# Shaping a nanobody against threonylcarbamoyl-AMP synthase

The starting design is a nanobody that sits against helices and loops of threonylcarbamoyl-AMP synthase from Nitrosococcus oceani. All structures and binding outcomes here are predictions, with no experimental measurements behind them.

Target sequence: MACPNWRVRLAARIIRGGGVIAYPTEGVFGLGCDPGRKAAIERILQLKGRSISKGFILIAADFVQLQSYLLPLTASTRSRLEVTWPGPVTWLLPARGDVPPWLRGRYDTLAVRVTAHPLAACLCRTLGHALVSTSANRAGRPPAQTTLQVRRSFGSSLDYILPGITGKRAGPSEIRDGRTGQRLR

Starting nanobody: QLQLVESGGGLVQPGGSLRLSCEASGSTFSDYLMAWYRQAPGKQRELVAWISDSGIIDYADSVKGRFTISRDNAKNTVYLQMNSLRPEDTAIYYCAAWKFLGRGFLSHWGKGTPVTVSS

Computed backbone of the complex, before any changes:
């Protein structure tokens, strides 16, 4: 077992079975699923009313879990990542061609983060792979910051809500361009 | 293994139309999600249009109302009808396909067909 938390083990079983869960991150709750499970991704798109062209963030416990989605990175880019990760900074990095449009969206980049949140990282370690991440909100609503807010927004539409406290960051993660280092959000 | 061959590209005047075709060979076409991408010189390759194995369709905002994607599973072919073409539509257009495995993906890309919109 990557970490001794029975709730994380339950969340991992649900994700392996193709489920959709909510879980805490550095600033807000996220919705997540296995990136390789078509039906789970479609459920998240429907819950959020989200266009396929927007893509998703992939979060991971370490960079190794992200490497298979990405083209080789320059030394300059790797140095920028290492300064920010693990942490609440999402990078847009060049994606491999086999990454489908519902993950990467409109362009040839993929939004990725090595999370510092202990429960999110524990979940990715327990799964052994990266996890889809998008803010836990219905369209036009603010993202949930507590398990109660998740339950009020989604009710029984999710297979599980991993209980926990979001990190100290106010709001969603920062997004940066992998080519330039420029902050985009 | 699925192989994708694009055709129908060429030189066209602004306001004109082209129909791109992408013929697949070697595997079960109907299981694949199909898309058209394009790449202009010096720019990122971008999604233009997408059609799922079940017929769900989406378009990039820049082409909505002008382009239509369709598929004919009997002919193992996906089409992109491009109307009201503009100089900014000039690019190499790529056909791409994805199939879900039990876990993970299998993908294929064509070599591309050039489209030039110029007077």
């Amino acid at each position: 077992m990557a970490c001794p938390n029975w709730r994380v083990r339950l969340a991992a079983r649900i994700i392996r079975g193709g489920g959709v869960i909510a879980y805490p991150t550095e600033g807000v709750f996220g919705l997540g699923c296995d990136p390789g499970r078509k039906a789970a991704i479609e459920r998240i798109l429907q819950l959020k009313g989200r266009s396929i062209s927007k893509g998703f963030i992939l979060i991971a416990a370490d960079f190794v879990q992200l490497q298979s989605y990405l083209l080789p990175l320059t030394a300059s880019t790797r140095s920028r990542l290492e300064v920010t990760w693990p942490g609440p900074v999402t990078w847009l990095l060049p994606a491999r061609g086999d990454v489908p449009p519902w993950l990467r969206g409109r362009y040839d980049t993929l939004a990725v983060r090595v999370t510092a949140h202990p429960l999110a990282a524990c979940l990715c370690r327990t799964l052994g792979h990266a996890l889809v991440s998008t803010s836990a909100n219905r369209a036009g609503r603010p993202p949930a910051q507590t398990t109660l807010q998740v339950r009020r927004s989604f009710g029984s539409s999710l297979d599980y809500i991993l209980p926990g406290i979001t990190g100290k960051r106010a709001g969603p993660s920062e997004i940066r361009d992998g080519r330039t280092g420029q902050r985009l959000r | 293994q699925l192989q994708l061959v694009e055709s129908g590209g060429g030189l066209v005047q602004p306001g004109g139309s082209l129909r791109l075709s992408c013929e697949a060979s070697g595997s079960t076409f109907s299981d694949y999600l199909m898309a058209w991408y394009r790449q202009a010189p010096g720019k990122q390759r971008e999604l233009v249009a997408w059609i799922s194995d079940s017929g769900i369709i989406d378009y990039a905002d820049s082409v909505k109302g002008r382009f239509t994607i369709s598929r004919d599973n009997a002919k193992n072919t996906v089409y992109l009808q491009m109307n009201s073409l503009r100089p900014e539509d000039t690019a190499i257009y790529y056909c791409a396909a994805w199939k879900f495995l039990g876990r993970g993906f299998l993908s294929h890309w064509g070599k591309g067909t050039p489209v030039t919109v110029s007077s």

Numbering is sequential along each chain, not by an antibody scheme. In the binder's CDR3 loop, Trp98, Phe100 and Phe105 cover a hydrophobic patch formed by target Pro100, Pro101, Trp102 and Leu103, while binder Arg103 pairs with target Asp34. In CDR2, Trp50 and Asp58 rest against target Ile52, and binder Asp53 forms a salt bridge with target Lys38. Each mutant is built from and compared with the baseline, the best design so far.

## 1. Positions 53, 99 and 100

The binder takes glutamate in place of Asp53, arginine in place of Lys99 and threonine in place of Phe100. Predicted affinity is higher, and this becomes the baseline.

Glu53 keeps the salt bridge to target Lys38, and Arg99 grazes target Trp102. Thr100 only brushes target Gly36, Lys38 and Trp102, where phenylalanine was packed. The contacts do not readily explain the gain, and no single swap can claim it.

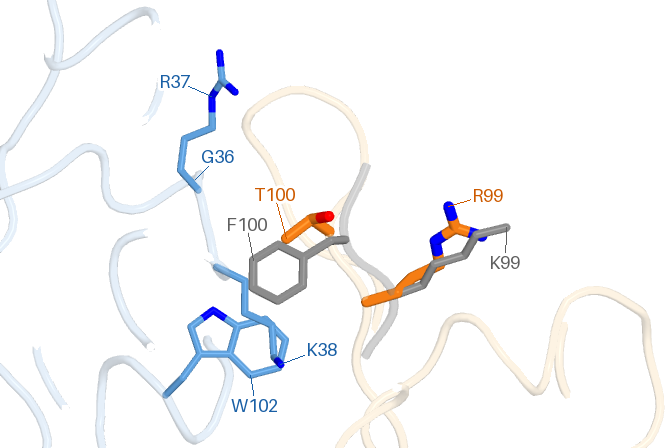
Threonine in place of Phe100 and arginine in place of Lys99, old side chains gray and new orange, with target Gly36, Lys38 and Trp102 in blue. Each close-up shows one of several predicted models, with close polar atoms joined by dashes; the discussion ignores those that don't recur across predictions.

## 2. Positions 50 and 98

Arginine in place of Trp50, with phenylalanine in place of Trp98, is predicted to be tolerated without gain, so the baseline stays.

Arg50 holds target Ile52 and adds Pro101. The smaller Phe98 loses target Asp98 but still covers Pro100, Pro101 and Trp102, which may be the packing that matters most.

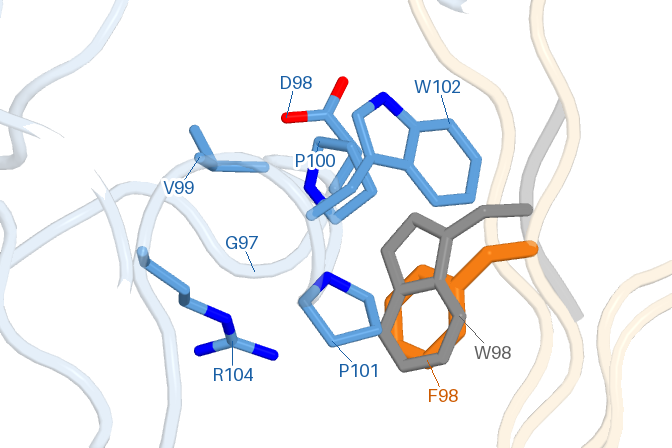
Phenylalanine in place of Trp98, beside target Pro100, Pro101 and Trp102.

## 3. Positions 58, 103 and 105

This mutant has histidine in place of Asp58, glutamine in place of Arg103 and isoleucine in place of Phe105. It is predicted to bind far worse and is dropped.

In the baseline, Asp58 hydrogen-bonds to target Ser51, Arg103 engages target Asp34 and His129, and Phe105 lies on the hydrophobic patch. The mutant cannot be placed reliably, so its contacts and the swap responsible are unknown.

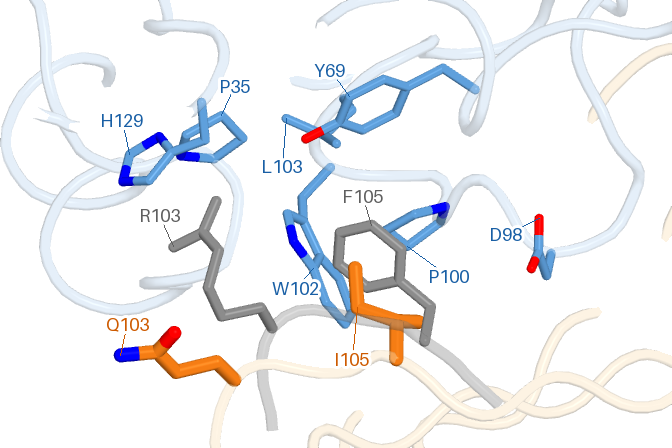
Isoleucine in place of Phe105 and glutamine in place of Arg103, with target Pro100, Trp102 and His129.

## 4. Positions 98 and 103

Glutamine in place of both Trp98 and Arg103 is expected to hurt greatly, and neither swap is kept.

No trustworthy binding arrangement emerges. Glutamine offers neither a ring for the target's prolines nor a charge for its Asp34, and either loss could contribute.

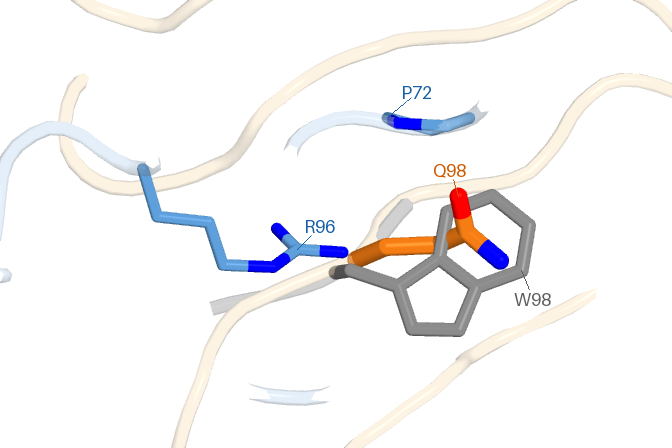
Glutamine in place of Trp98, with the old binder laid onto the new pose and target Pro72 and Arg96 drawn.

## 5. Position 104

Arginine in place of the binder's Gly104 is predicted to be advantageous, and it joins the baseline.

Neither residue makes lasting contact with the target, so contacts do not explain this. Replacing a flexible glycine might steady CDR3.

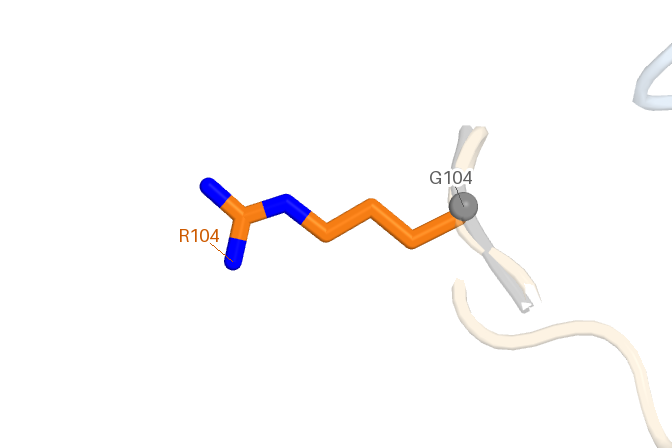
Arginine in place of Gly104, with no target residue near enough to draw.

## 6. Positions 98, 100 and 107

With tyrosine in place of Trp98, isoleucine in place of Thr100 and valine in place of Ser107, predicted affinity is far lower. The baseline stands.

Beforehand, Trp98 covers the hydrophobic patch, Thr100 skims its edge and Ser107 meets target Asp98. The mutant's placement is uncertain. Tyrosine's hydroxyl may suit the nonpolar patch poorly, but the swaps are not separated here.

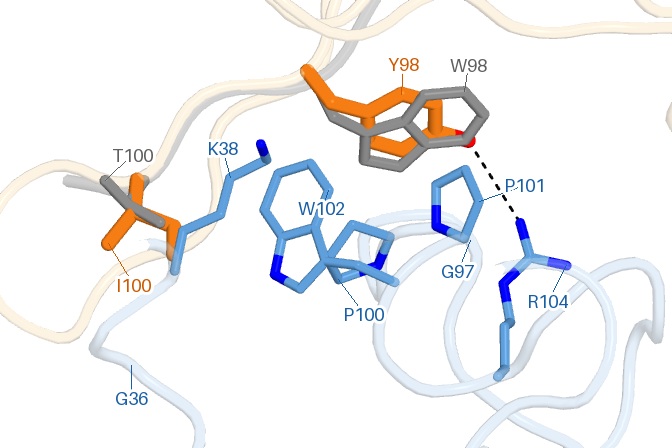
Tyrosine in place of Trp98 and isoleucine in place of Thr100, with target Lys38, Pro101 and Trp102.

## 7. Positions 98, 103 and 106

Combining tyrosine in place of Trp98, glycine in place of Arg103 and serine in place of Leu106 is predicted to be severely damaging. All are discarded.

Again there is no dependable model of the complex. Binder Leu106 has no regular target partner to lose, whereas glycine cannot pair with target Asp34. Tyr98, shared with mutant 6, is a plausible but unproven cause.

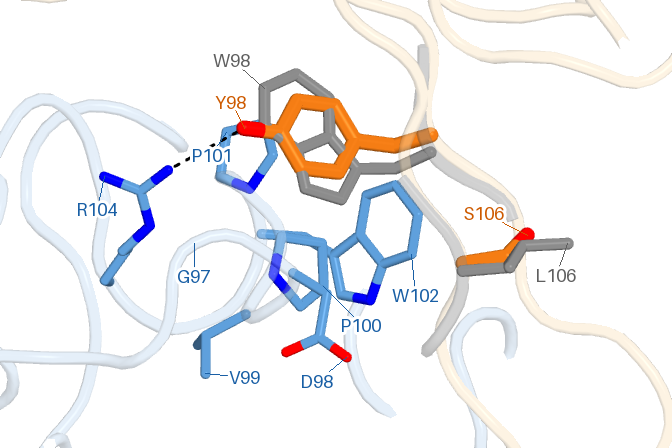
Tyrosine in place of Trp98 and serine in place of Leu106, with target Pro100, Pro101 and Trp102.

## 8. Positions 50 and 107

This mutant has methionine in place of Trp50 and valine in place of Ser107. It is predicted to bind far better and becomes the baseline.

Trp50 lies on target Ile52 and Ser53, whereas Met50 spans target Ile52 and Pro101. Val107 retains the contact with target Asp98. Binder Ser54 and Ile56 now reach target Glu42, and Asp58 gains a hydrogen bond to the backbone of target Ser53. Slim, hydrophobic methionine may let CDR2 settle closer, though this pair of swaps cannot establish that.

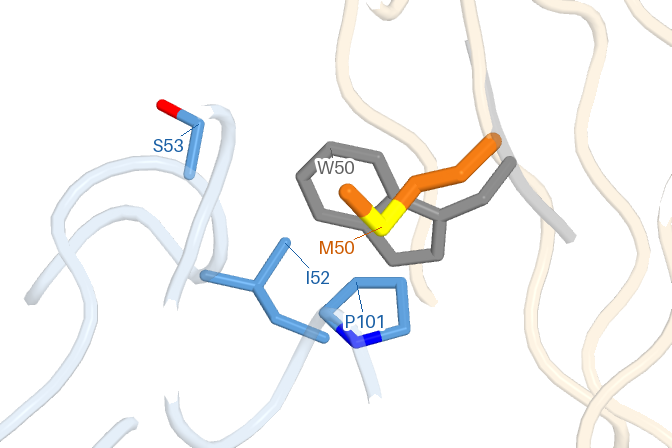
Methionine in place of Trp50, beside target Ile52, Ser53 and Pro101.

## 9. Positions 50, 53 and 100

Tryptophan in place of Met50, aspartate in place of Glu53 and isoleucine in place of Thr100 are together expected to hurt greatly. None is kept.

Trp50 trades target Pro101 for Leu45 and Trp102, Asp53 still pairs with target Lys38, and Ile100 presses where threonine only brushed. However, binder Asp58 loses its hydrogen bonding to target Ser53, and Phe105 leaves target Trp102. The added bulk seems to disturb the fit elsewhere.

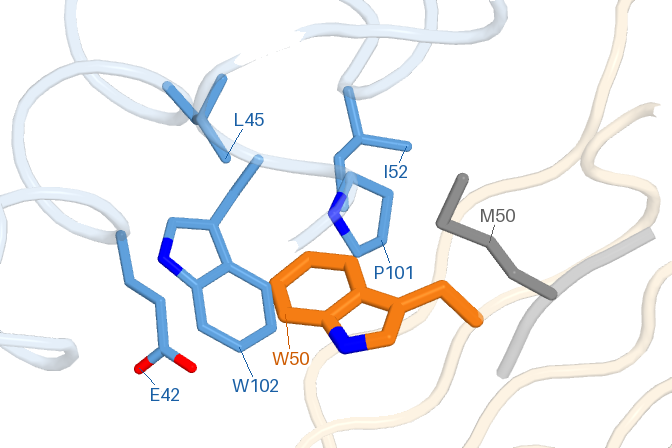
Tryptophan in place of Met50, beside target Leu45, Ile52 and Trp102.

## 10. Positions 50, 53 and 99

The binder takes tryptophan in place of Met50, aspartate in place of Glu53 and lysine in place of Arg99. Predicted affinity is far lower, so the baseline holds.

Trp50 exchanges target Pro101 for Ser53, and binder Asp58 loses target Ile52 and the Ser53 backbone. Asp53 keeps the salt bridge, and Lys99 grazes target Trp102 as arginine does. Poorer seating of CDR2 may contribute.

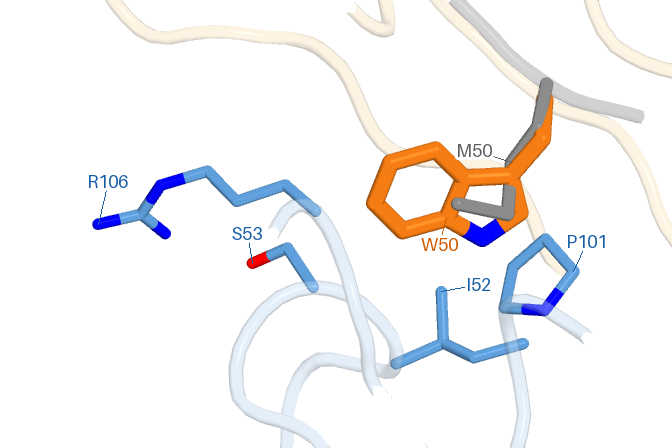
Tryptophan in place of Met50, with target Ile52, Ser53, Pro101 and Arg106.

## 11. Positions 50 and 53

With tryptophan in place of Met50 and aspartate in place of Glu53, the nanobody is predicted to bind worse and is set aside.

Trp50 keeps target Ile52 and Pro101 and adds Ser53, yet binder Asp58 again loses its hydrogen bonding to that serine. The milder setback suggests that Ile100 and Lys99 add to the damage in mutants 9 and 10.

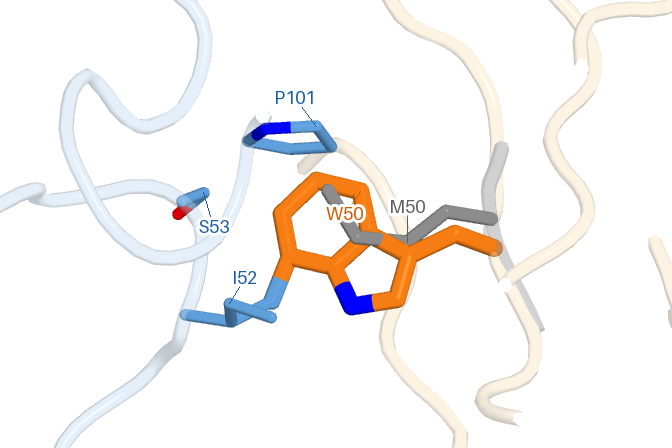
Tryptophan in place of Met50, near target Ile52, Ser53 and Pro101.

## 12. Positions 53 and 56

Lysine in place of Glu53, with tyrosine in place of Ile56, is predicted to be very damaging. The baseline is unchanged.

Lys53 forfeits the salt bridge and scarcely meets target Lys38, which probably repels it. Tyr56 keeps target Glu42 and adds Leu45 and a hydrogen bond to the target's Arg50 backbone. Meanwhile, binder Met50 loses target Pro101, and Asp58 its bonds to target Ser53. Charge, bulk or both could be responsible.

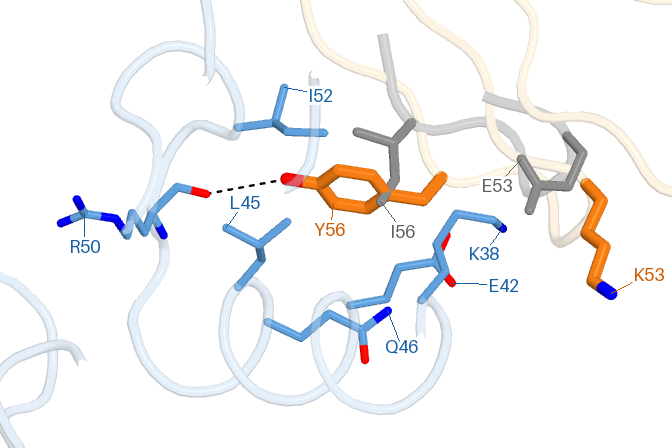
Tyrosine in place of Ile56 and lysine in place of Glu53, with target Lys38, Glu42, Leu45 and Arg50.

## 13. Position 53

Serine in place of Glu53 leaves predicted affinity about level and is not adopted.

A hydrogen bond to target Lys38 replaces the salt bridge. Serine also removes a negative charge near target Glu42, so relief from repulsion may offset the lost attraction.

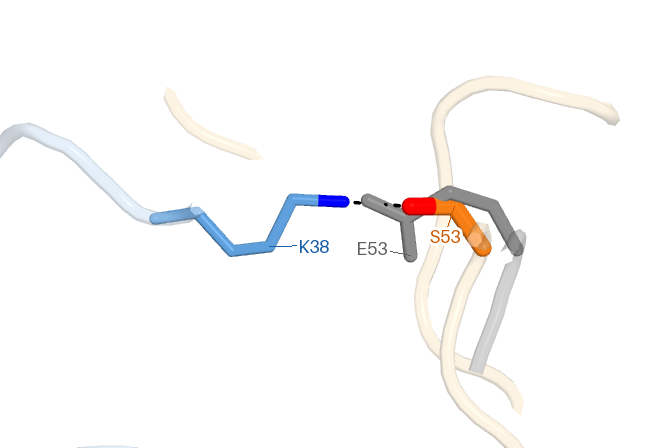
Serine in place of Glu53, beside target Lys38.

## 14. Position 50

Tryptophan in place of Met50 is expected to hurt, and methionine stays.

Trp50 retains target Ile52 but not Pro101, and binder Ser54 and Ile56 both lose target Glu42. This lone swap credits methionine with at least part of mutant 8's gain and supports the idea that a bulky ring unseats CDR2.

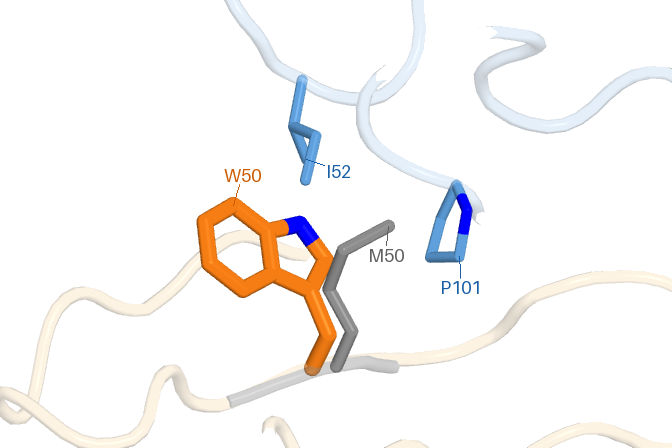
Tryptophan in place of Met50, beside target Ile52 and Pro101.

## 15. Position 100

With valine in place of Thr100, the mutant is predicted to bind slightly worse, so threonine remains.

Valine is similar in size but lacks the hydroxyl, and it rests on target Trp102, which threonine only skims. That contact does not explain the dip, though a preference for a small polar residue would also fit the phenylalanine and isoleucine results.

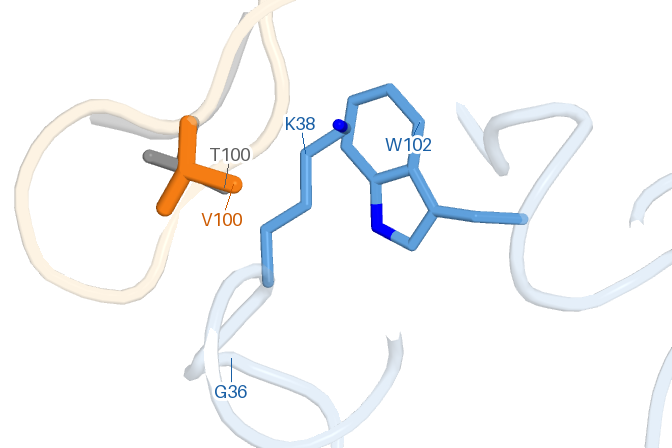
Valine in place of Thr100, with target Gly36, Lys38 and Trp102.

## 16. Position 103

Tyrosine in place of Arg103 is predicted to be tolerated, with no clear change, and the baseline keeps arginine.

Tyr103 gives up both the salt bridge to target Asp34 and the packing on target His129. These appear dispensable, so their loss alone is unlikely to explain mutants 3, 4 and 7.

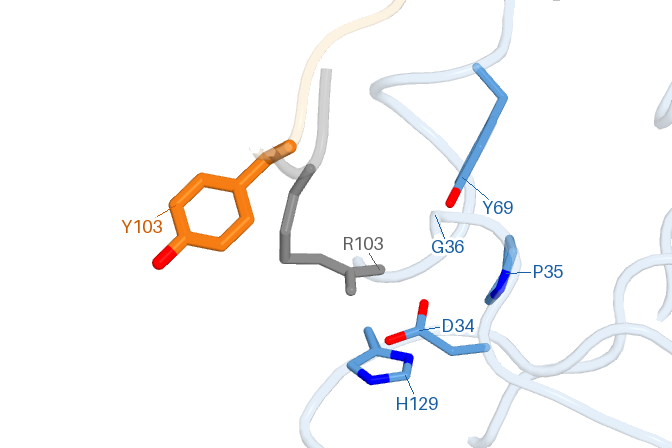
Tyrosine in place of Arg103, with target Asp34, Tyr69 and His129.

## The final design

The best design is mutant 8, predicted to bind far better than the start, with a confidently modelled interface. It carries Met50, Glu53, Arg99, Thr100, Arg104 and Val107.

Final sequence: QLQLVESGGGLVQPGGSLRLSCEASGSTFSDYLMAWYRQAPGKQRELVAMISESGIIDYADSVKGRFTISRDNAKNTVYLQMNSLRPEDTAIYYCAAWRTLGRRFLVHWGKGTPVTVSS

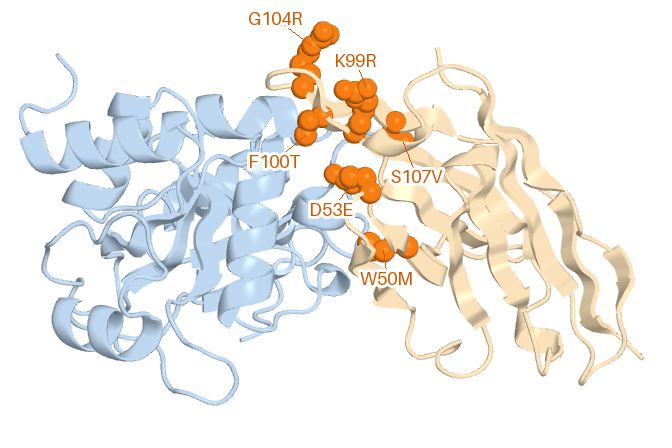
The whole final complex, target pale blue and binder pale orange, with side chains that differ from the start as orange spheres.

## What this target wants

The predictions favor aromatic residues, Trp98 and Phe105, over the target's Pro100 to Leu103 patch, although neither is tested alone. In CDR2, they favor flexible, hydrophobic Met50 against target Ile52 and Pro101, with Asp58 bonding to target Ser51 and Ser53, and binder Ser54 and Ile56 meeting target Glu42. Binder position 53 suits a partner for target Lys38, either glutamate or serine.

In CDR3, they favor small, polar Thr100 and, despite its lack of contacts, Arg104. Arg99 and Val107 belong to favorable combinations, and the salt bridge from position 103 appears optional.

They argue against tryptophan at binder position 50 and, more mildly, hydrophobic residues at 100. Glutamine or tyrosine at 98, lysine at 53, tyrosine at 56, histidine at 58 and isoleucine at 105 deserve caution, though each is seen only alongside other swaps.